Interviewer: The target is a PIN domain-containing protein from Actinomycetes, with this sequence: MILLDSNALLWLVTGGSRLGPMARHALGGPGVPAYFSPVSVVELTIKKMLGKLDLMGPVSDAAGAAGLRELPLNGSQAEGIVSFPSLVRHDPFDRMLLAQARIEGMRLLTSDRVLLSAEPELTIDARA

The starting design is a 64-residue minibinder: MTEEEFKKKLKKFLKEIGAEELEDILDKSDDNVATAALTLIAAGLKQNGTFTTETFKDMIKRIQ

A model of the two together, with the target as the first chain:
Amino acid sequence: MILLDSNALLWLVTGGSRLGPMARHALGGPGVPAYFSPVSVVELTIKKMLGKLDLMGPVSDAAGAAGLRELPLNGSQAEGIVSFPSLVRHDPFDRMLLAQARIEGMRLLTSDRVLLSAEPELTIDARA
Amino acid sequence: MTEEEFKKKLKKFLKEIGAEELEDILDKSDDNVATAALTLIAAGLKQNGTFTTETFKDMIKRIQ
Repeated sequence: MILLDSNALLWLVTGGSRLGPMARHALGGPGVPAYFSPVSVVELTIKKMLGKLDLMGPVSDAAGAAGLRELPLNGSQAEGIVSFPSLVRHDPFDRMLLAQARIEGMRLLTSDRVLLSAEPELTIDARA
Repeated sequence: MTEEEFKKKLKKFLKEIGAEELEDILDKSDDNVATAALTLIAAGLKQNGTFTTETFKDMIKRIQ
């Protein structure tokens, strides 16, 4: 099971051409569910509202049309950010997404080199 | 909308739901997108125990 980070989600819903062949293979497996988080929906939507991102329509609608399932956020997942002390100064969205993936037994699809280096068994390179 | 306009609307929303203690976080952060998002997520988790796209859509309607 795979959870997309916000940037990978954006790449997928805008055509997917920036996703590497290994990433597309990992997403395309039959019976391998792919997920998006409301955390990413919030981040991308606020960026749209502030004019920092040009995306047509609601992010969640595009994610659903791409075949992604929503992974709800709960308090246990949010508290799980304490399990990544080396990332304490890293982007809080990425930390929450990592916590969601770890708790739910998923791998996080990301192009963030810091996350890939810090959590190589929990992450998949979106460019590979 | 501008970051200042969004921040003002978010503060009004926090007062409306009784989460005024979160306003200080908004004023002290240089990353307005991250701070606003975390504040909305925290408010939603506090009120509902879970946070979903549906929770967020409801909050955004009240902010705009």

Where do they meet?

Designer: On a largely hydrophobic, mostly helical surface. Target P38, V39, V41, V42, T45, I46, M49 and L50 form one stretch, flanked by a patch at P92, F93 and M96 and a loop running through E70, P72, L73 and N74. The binder covers it with helices 1, 3 and 4 and the loop before helix 4. All structures and binding effects here are computed, and only experiments could confirm them.

Interviewer: Each candidate is compared with the baseline, the best design so far. What does the binder mutation F56Y do?

Designer: F56, in helix 4, rests against target V41, V42 and T45. With tyrosine, predicted affinity is lower. The ring keeps those neighbours, but binder M1 loses its backbone hydrogen bond to target M49. The added hydroxyl may be costly to bury on this mostly nonpolar patch.

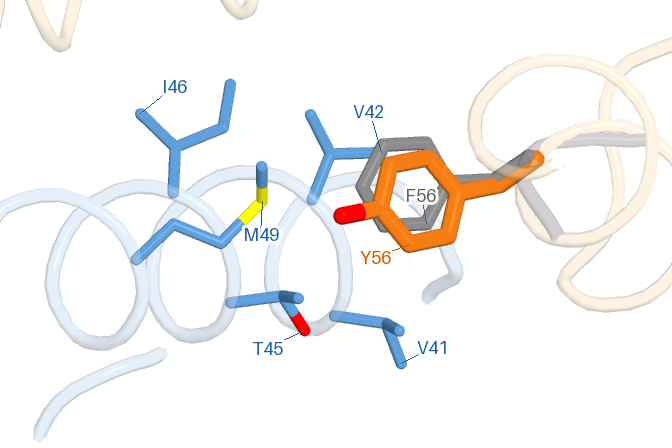
F56Y near target V41, V42, T45, I46 and M49, with the old side chain gray, the new one orange and target residues blue. These views use one predicted model apiece and draw its polar contacts as dashes; some don't hold up in repeat predictions, and the text doesn't count them.

Interviewer: What about N48G, in helix 3?

Designer: N48 has no lasting contact with the target. The candidate ranks about level, so the baseline stays. Glycine makes no contact either, which suggests this side chain contributes little to the interface.

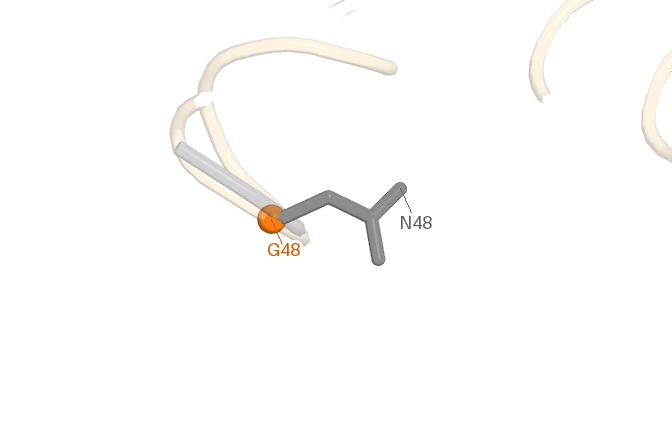
N48G, with no target residue close enough to show.

Interviewer: How does F6L+A34P+Q64E fare?

Designer: F6, in helix 1, lies against target I46, M49 and L50. A34, in helix 3, meets target F93, and the terminal Q64 grazes target M49. Predicted affinity is essentially unchanged, and none is kept. Leucine reaches only target L50, proline still meets F93, and glutamate makes no steady contact. New contacts from binder M1, A36 and T53 to target M49, I46 and P38, respectively, may offset the lost ring.

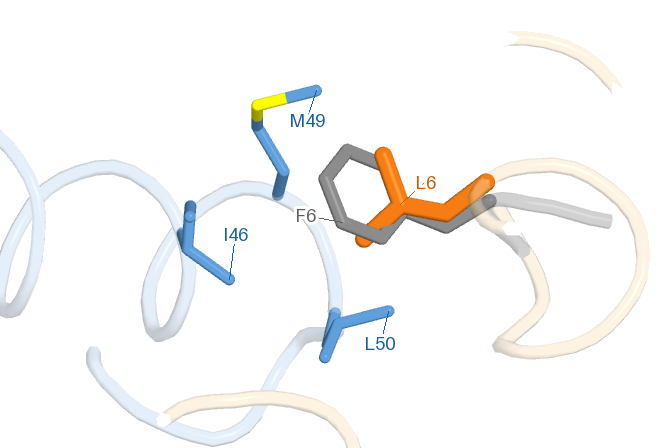
F6L beside target I46, M49 and L50.

Interviewer: And L40R+F51I+F56Q?

Designer: L40, in helix 3, brushes target I46. The loop residue F51 contacts target P38, V42 and L73, with a backbone hydrogen bond to L73, while F56 covers target V41, V42 and T45. This is a far poorer predicted binder. It cannot be placed reliably on the target, so its contacts are unknown. Putting a charge and a polar amide against hydrophobic surface is a plausible cause, but no single mutation can be blamed.

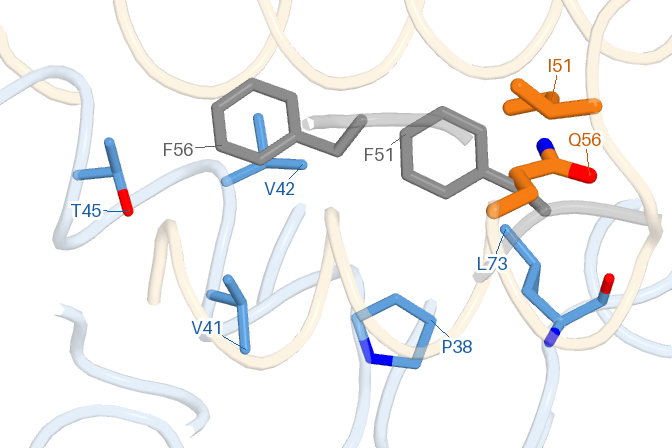
F51I and F56Q laid onto the baseline's pose, beside target P38, V41, V42, T45 and L73.

Interviewer: What happens with L38R+I41V+T52H?

Designer: In helix 3, L38 touches target P92 and M96, and I41 touches target V39. T52, in the loop, sits against target P72. The modelled interaction gets weaker. Arginine and histidine keep their predecessors' partners, while the new valine meets target V42 instead of V39. A charge beside nonpolar residues or a shorter side chain at position 41 could be responsible, though the effects are not separated.

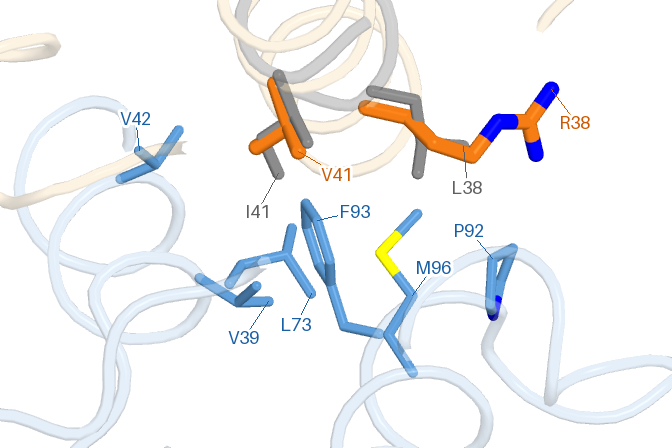
L38R and I41V among target V39, V42, L73, P92, F93 and M96.

Interviewer: Take E3D+L45E+F56I. What changes?

Designer: E3, in helix 1, touches target L50 and forms a salt bridge with target K52. L45, in helix 3, leans on target L73 and N74, and F56 on target V41, V42 and T45. The candidate ranks lower. Aspartate keeps only the salt bridge, glutamate scarcely reaches the target loop, and isoleucine trades target T45 for P38. Binder A37 and L40 gain contact with target V42, and L40 with I46, but this apparently cannot repay the packing lost across the mutated positions.

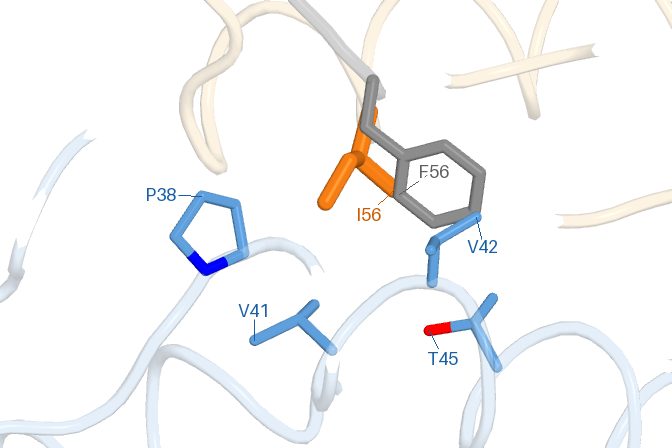
F56I against target P38, V41, V42 and T45.

Interviewer: What does A37G do?

Designer: A37, in helix 3, sits against target F93. Removing its methyl group makes the modelled interaction stronger, and A37G enters the baseline. Glycine only skims target V42, I46 and F93, and binder A34 loses F93. However, binder V33 gains target F93, and binder I41 gains target V42. Glycine usually costs helix stability, but here the extra room may let neighbouring side chains settle more closely.

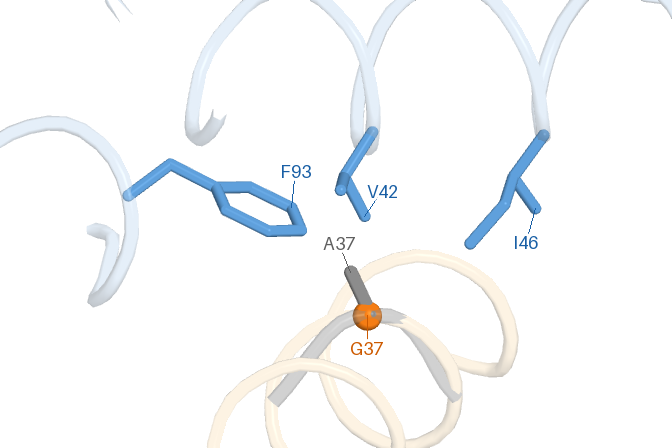
A37G facing target V42, I46 and F93.

Interviewer: How about the charge reversal E4K?

Designer: E4, in helix 1, has no steady partner on the target. The mutation is predicted to be harmless, but brings no gain and is not kept. Lysine finds no partner either, which probably explains why the charge matters little.

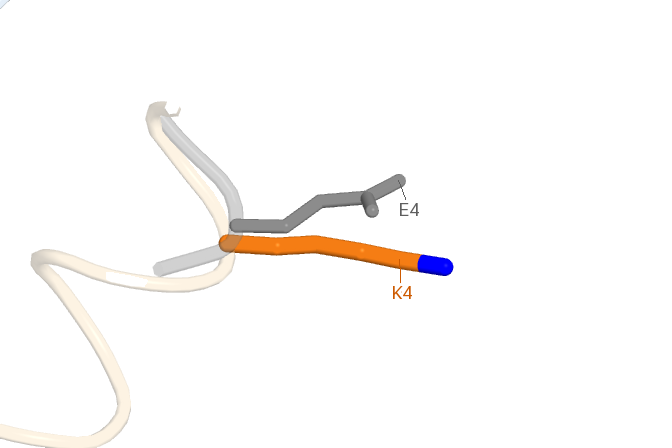
E4K, with no target residue within drawing range.

Interviewer: And T52S, in the loop?

Designer: T52 rests on target P72. Predicted affinity stays about the same, so threonine remains. Serine gives up that contact and only brushes target P38 and E70, suggesting that threonine's methyl group adds little.

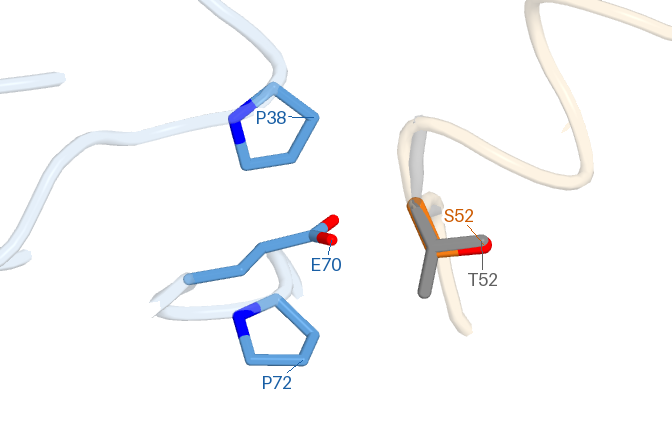
T52S near target P38, E70 and P72.

Interviewer: What comes of I41D?

Designer: In this baseline, I41 lies among target V39, V42 and M96. Predicted affinity is far lower with aspartate, which contacts target L73 instead. Binder L38 also loses target M96, although binder M1 and A34 gain target M49 and F93, respectively. The likely problem is a short, charged group in a hydrophobic hollow: it fills the space poorly and is expensive to strip of water.

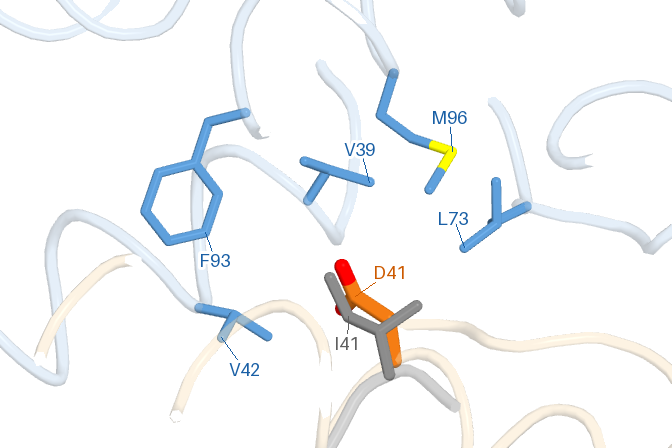
I41D among target V39, V42, L73, F93 and M96.

Interviewer: What is the effect of L38A?

Designer: L38 contacts target P92 and M96. The candidate is about as good a predicted binder as the baseline, which stays. Alanine loses both contacts and just grazes target F93, so the leucine's packing appears dispensable.

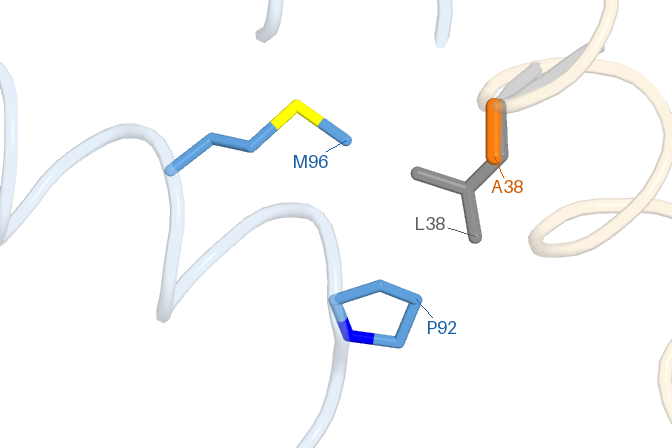
L38A beside target P92 and M96.

Interviewer: And L38A+L45I+F51L?

Designer: L38 again starts against target P92 and M96, and L45 against target L73 and N74. F51 touches target P38, V42 and L73 and hydrogen bonds to the L73 backbone. This candidate ranks higher, and all three mutations join A37G in the baseline.

Alanine has no steady contact, while isoleucine keeps target L73 and N74 and adds G75. Leucine gives up target V42 but retains P38, L73 and the backbone bond. Binder L40, I41 and T50 also gain target I46, F93 and N74, respectively. Since L38A alone is neutral, a better fit around the target loop seems likely, though the credit belongs to the combination.

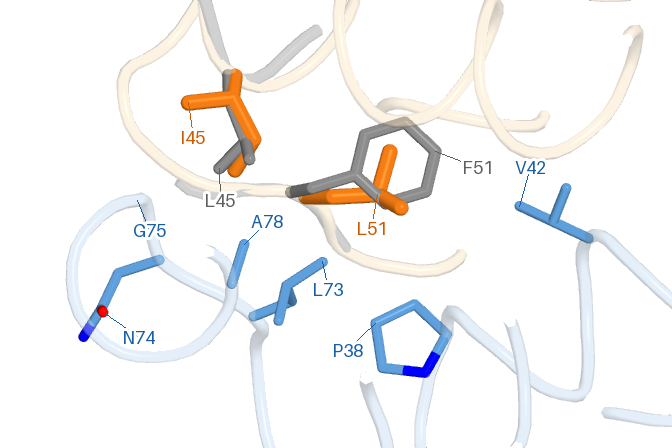
F51L and L45I near target P38, V42, L73, N74, G75 and A78.

Interviewer: Where does E4K+I25E+T39V land?

Designer: These positions lie in helices 1, 2 and 3, and none holds a target contact. The modelled interaction is about as strong as before, and the baseline stands. The replacements also stay clear of the target, consistent with their small combined effect.

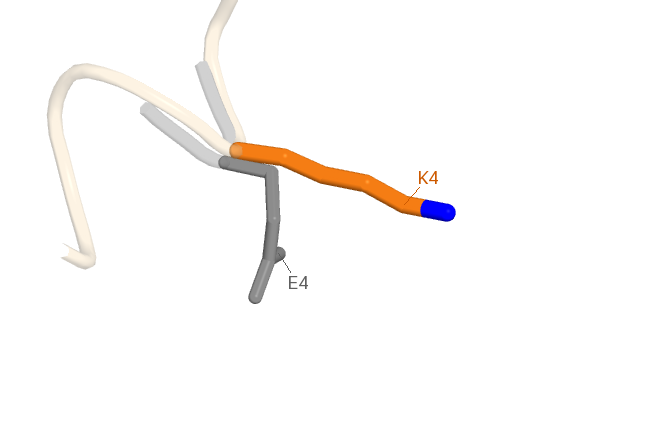
E4K, with no target residue near enough to appear.

Interviewer: What about V33I, in helix 3?

Designer: V33 nestles against target I46, K47 and F93. The mutation is predicted to be harmful. Isoleucine keeps target I46 and K47 and reaches L50 and K52, but loses F93, while binder T50 loses target N74. The extra carbon may shift how the binder sits, so touching more residues need not mean fitting better.

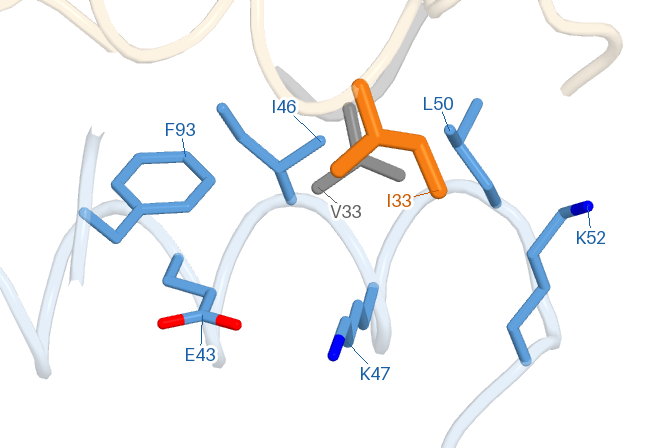
V33I among target E43, I46, K47, L50, K52 and F93.

Interviewer: How does I45F compare?

Designer: Binder I45 lies along target L73, N74 and G75. Phenylalanine gives a poorer predicted binder. It touches the same residues, while binder T50 exchanges its contact with target N74 for a hydrogen bond to the target L73 backbone. The contacts do not clearly explain the drop, although the ring may be too bulky here.

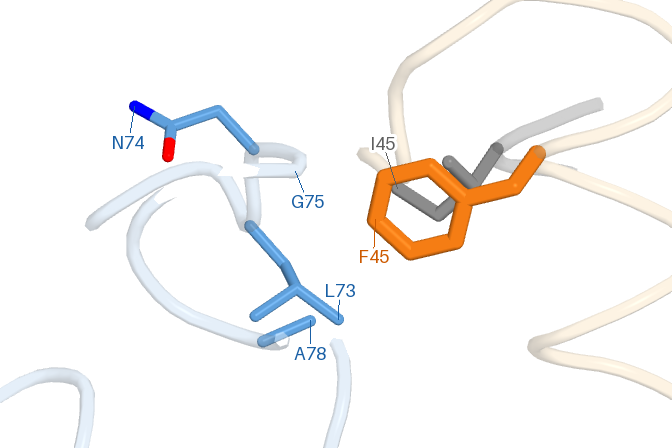
I45F along target L73, N74, G75 and A78.

Interviewer: And D27E+V33I+G44A?

Designer: Neither D27, in helix 2, nor G44, in helix 3, has a steady target contact, whereas V33 meets target I46, K47 and F93. The modelled interaction gets weaker. Glutamate and alanine find no partners. Isoleucine again swaps target F93 for L50 and K52, and binder T50 again loses target N74, though binder L51 gains target V42. The resemblance to V33I alone makes that mutation the likely cause.

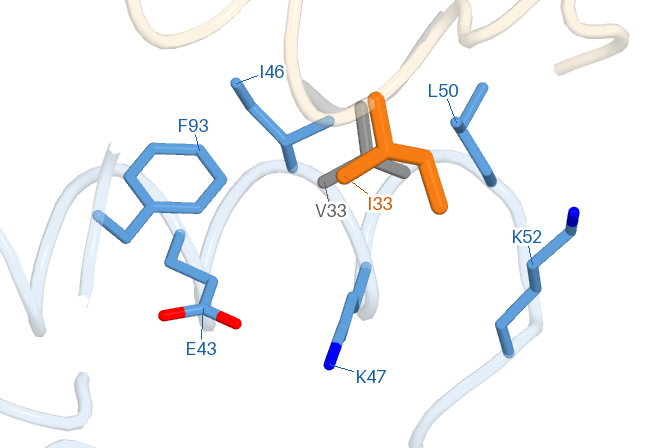
V33I from this combination, near target E43, I46, K47, L50, K52 and F93.

Interviewer: Which design comes out best overall?

Designer: A37G+L38A+L45I+F51L, which ranks far higher than the start and has a confidently predicted interface. Its sequence is: MTEEEFKKKLKKFLKEIGAEELEDILDKSDDNVATAGATLIAAGIKQNGTLTTETFKDMIKRIQ

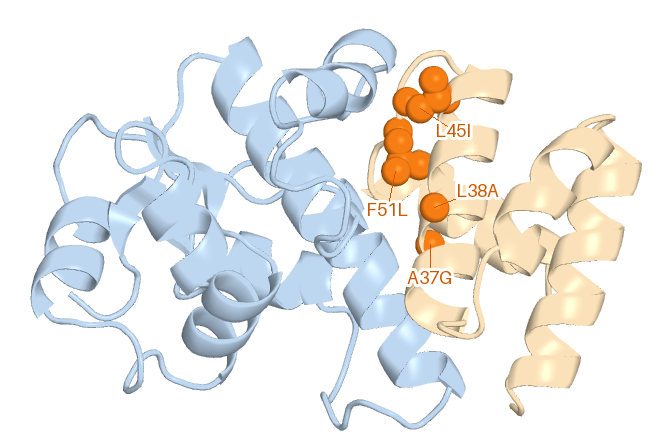
The final complex, with the target pale blue, the binder pale orange and side chains that differ from the start as orange spheres.

Interviewer: So what does this target want from a binder?

Designer: The predictions favor closely fitted hydrophobic side chains. That means isoleucine at binder position 41 against target V39, V42, F93 and M96, phenylalanine at 56 over target V41, V42 and T45, and valine at 33 beside target I46, K47 and F93. Glycine is preferred to alanine at 37, while 38 can be small. Along target L73, they favor binder I45 and L51 together, in the company of A38.

The best design also retains the backbone hydrogen bonds from binder positions 1 and 51 to target M49 and L73, hydrogen bonds from binder T53 to target E70, and the salt bridge from binder E3 to target K52. Binder F6 and I60 cover target M49. The separate worth of these contacts is untested.

The predictions argue most clearly against aspartate at binder position 41, and also against extra bulk as in V33I, I45F and F56Y. Combinations that put charges at 38, 40 or 45 rank lower too, though the cause is less certain, and mutations confined to positions off the interface offer no predicted gain.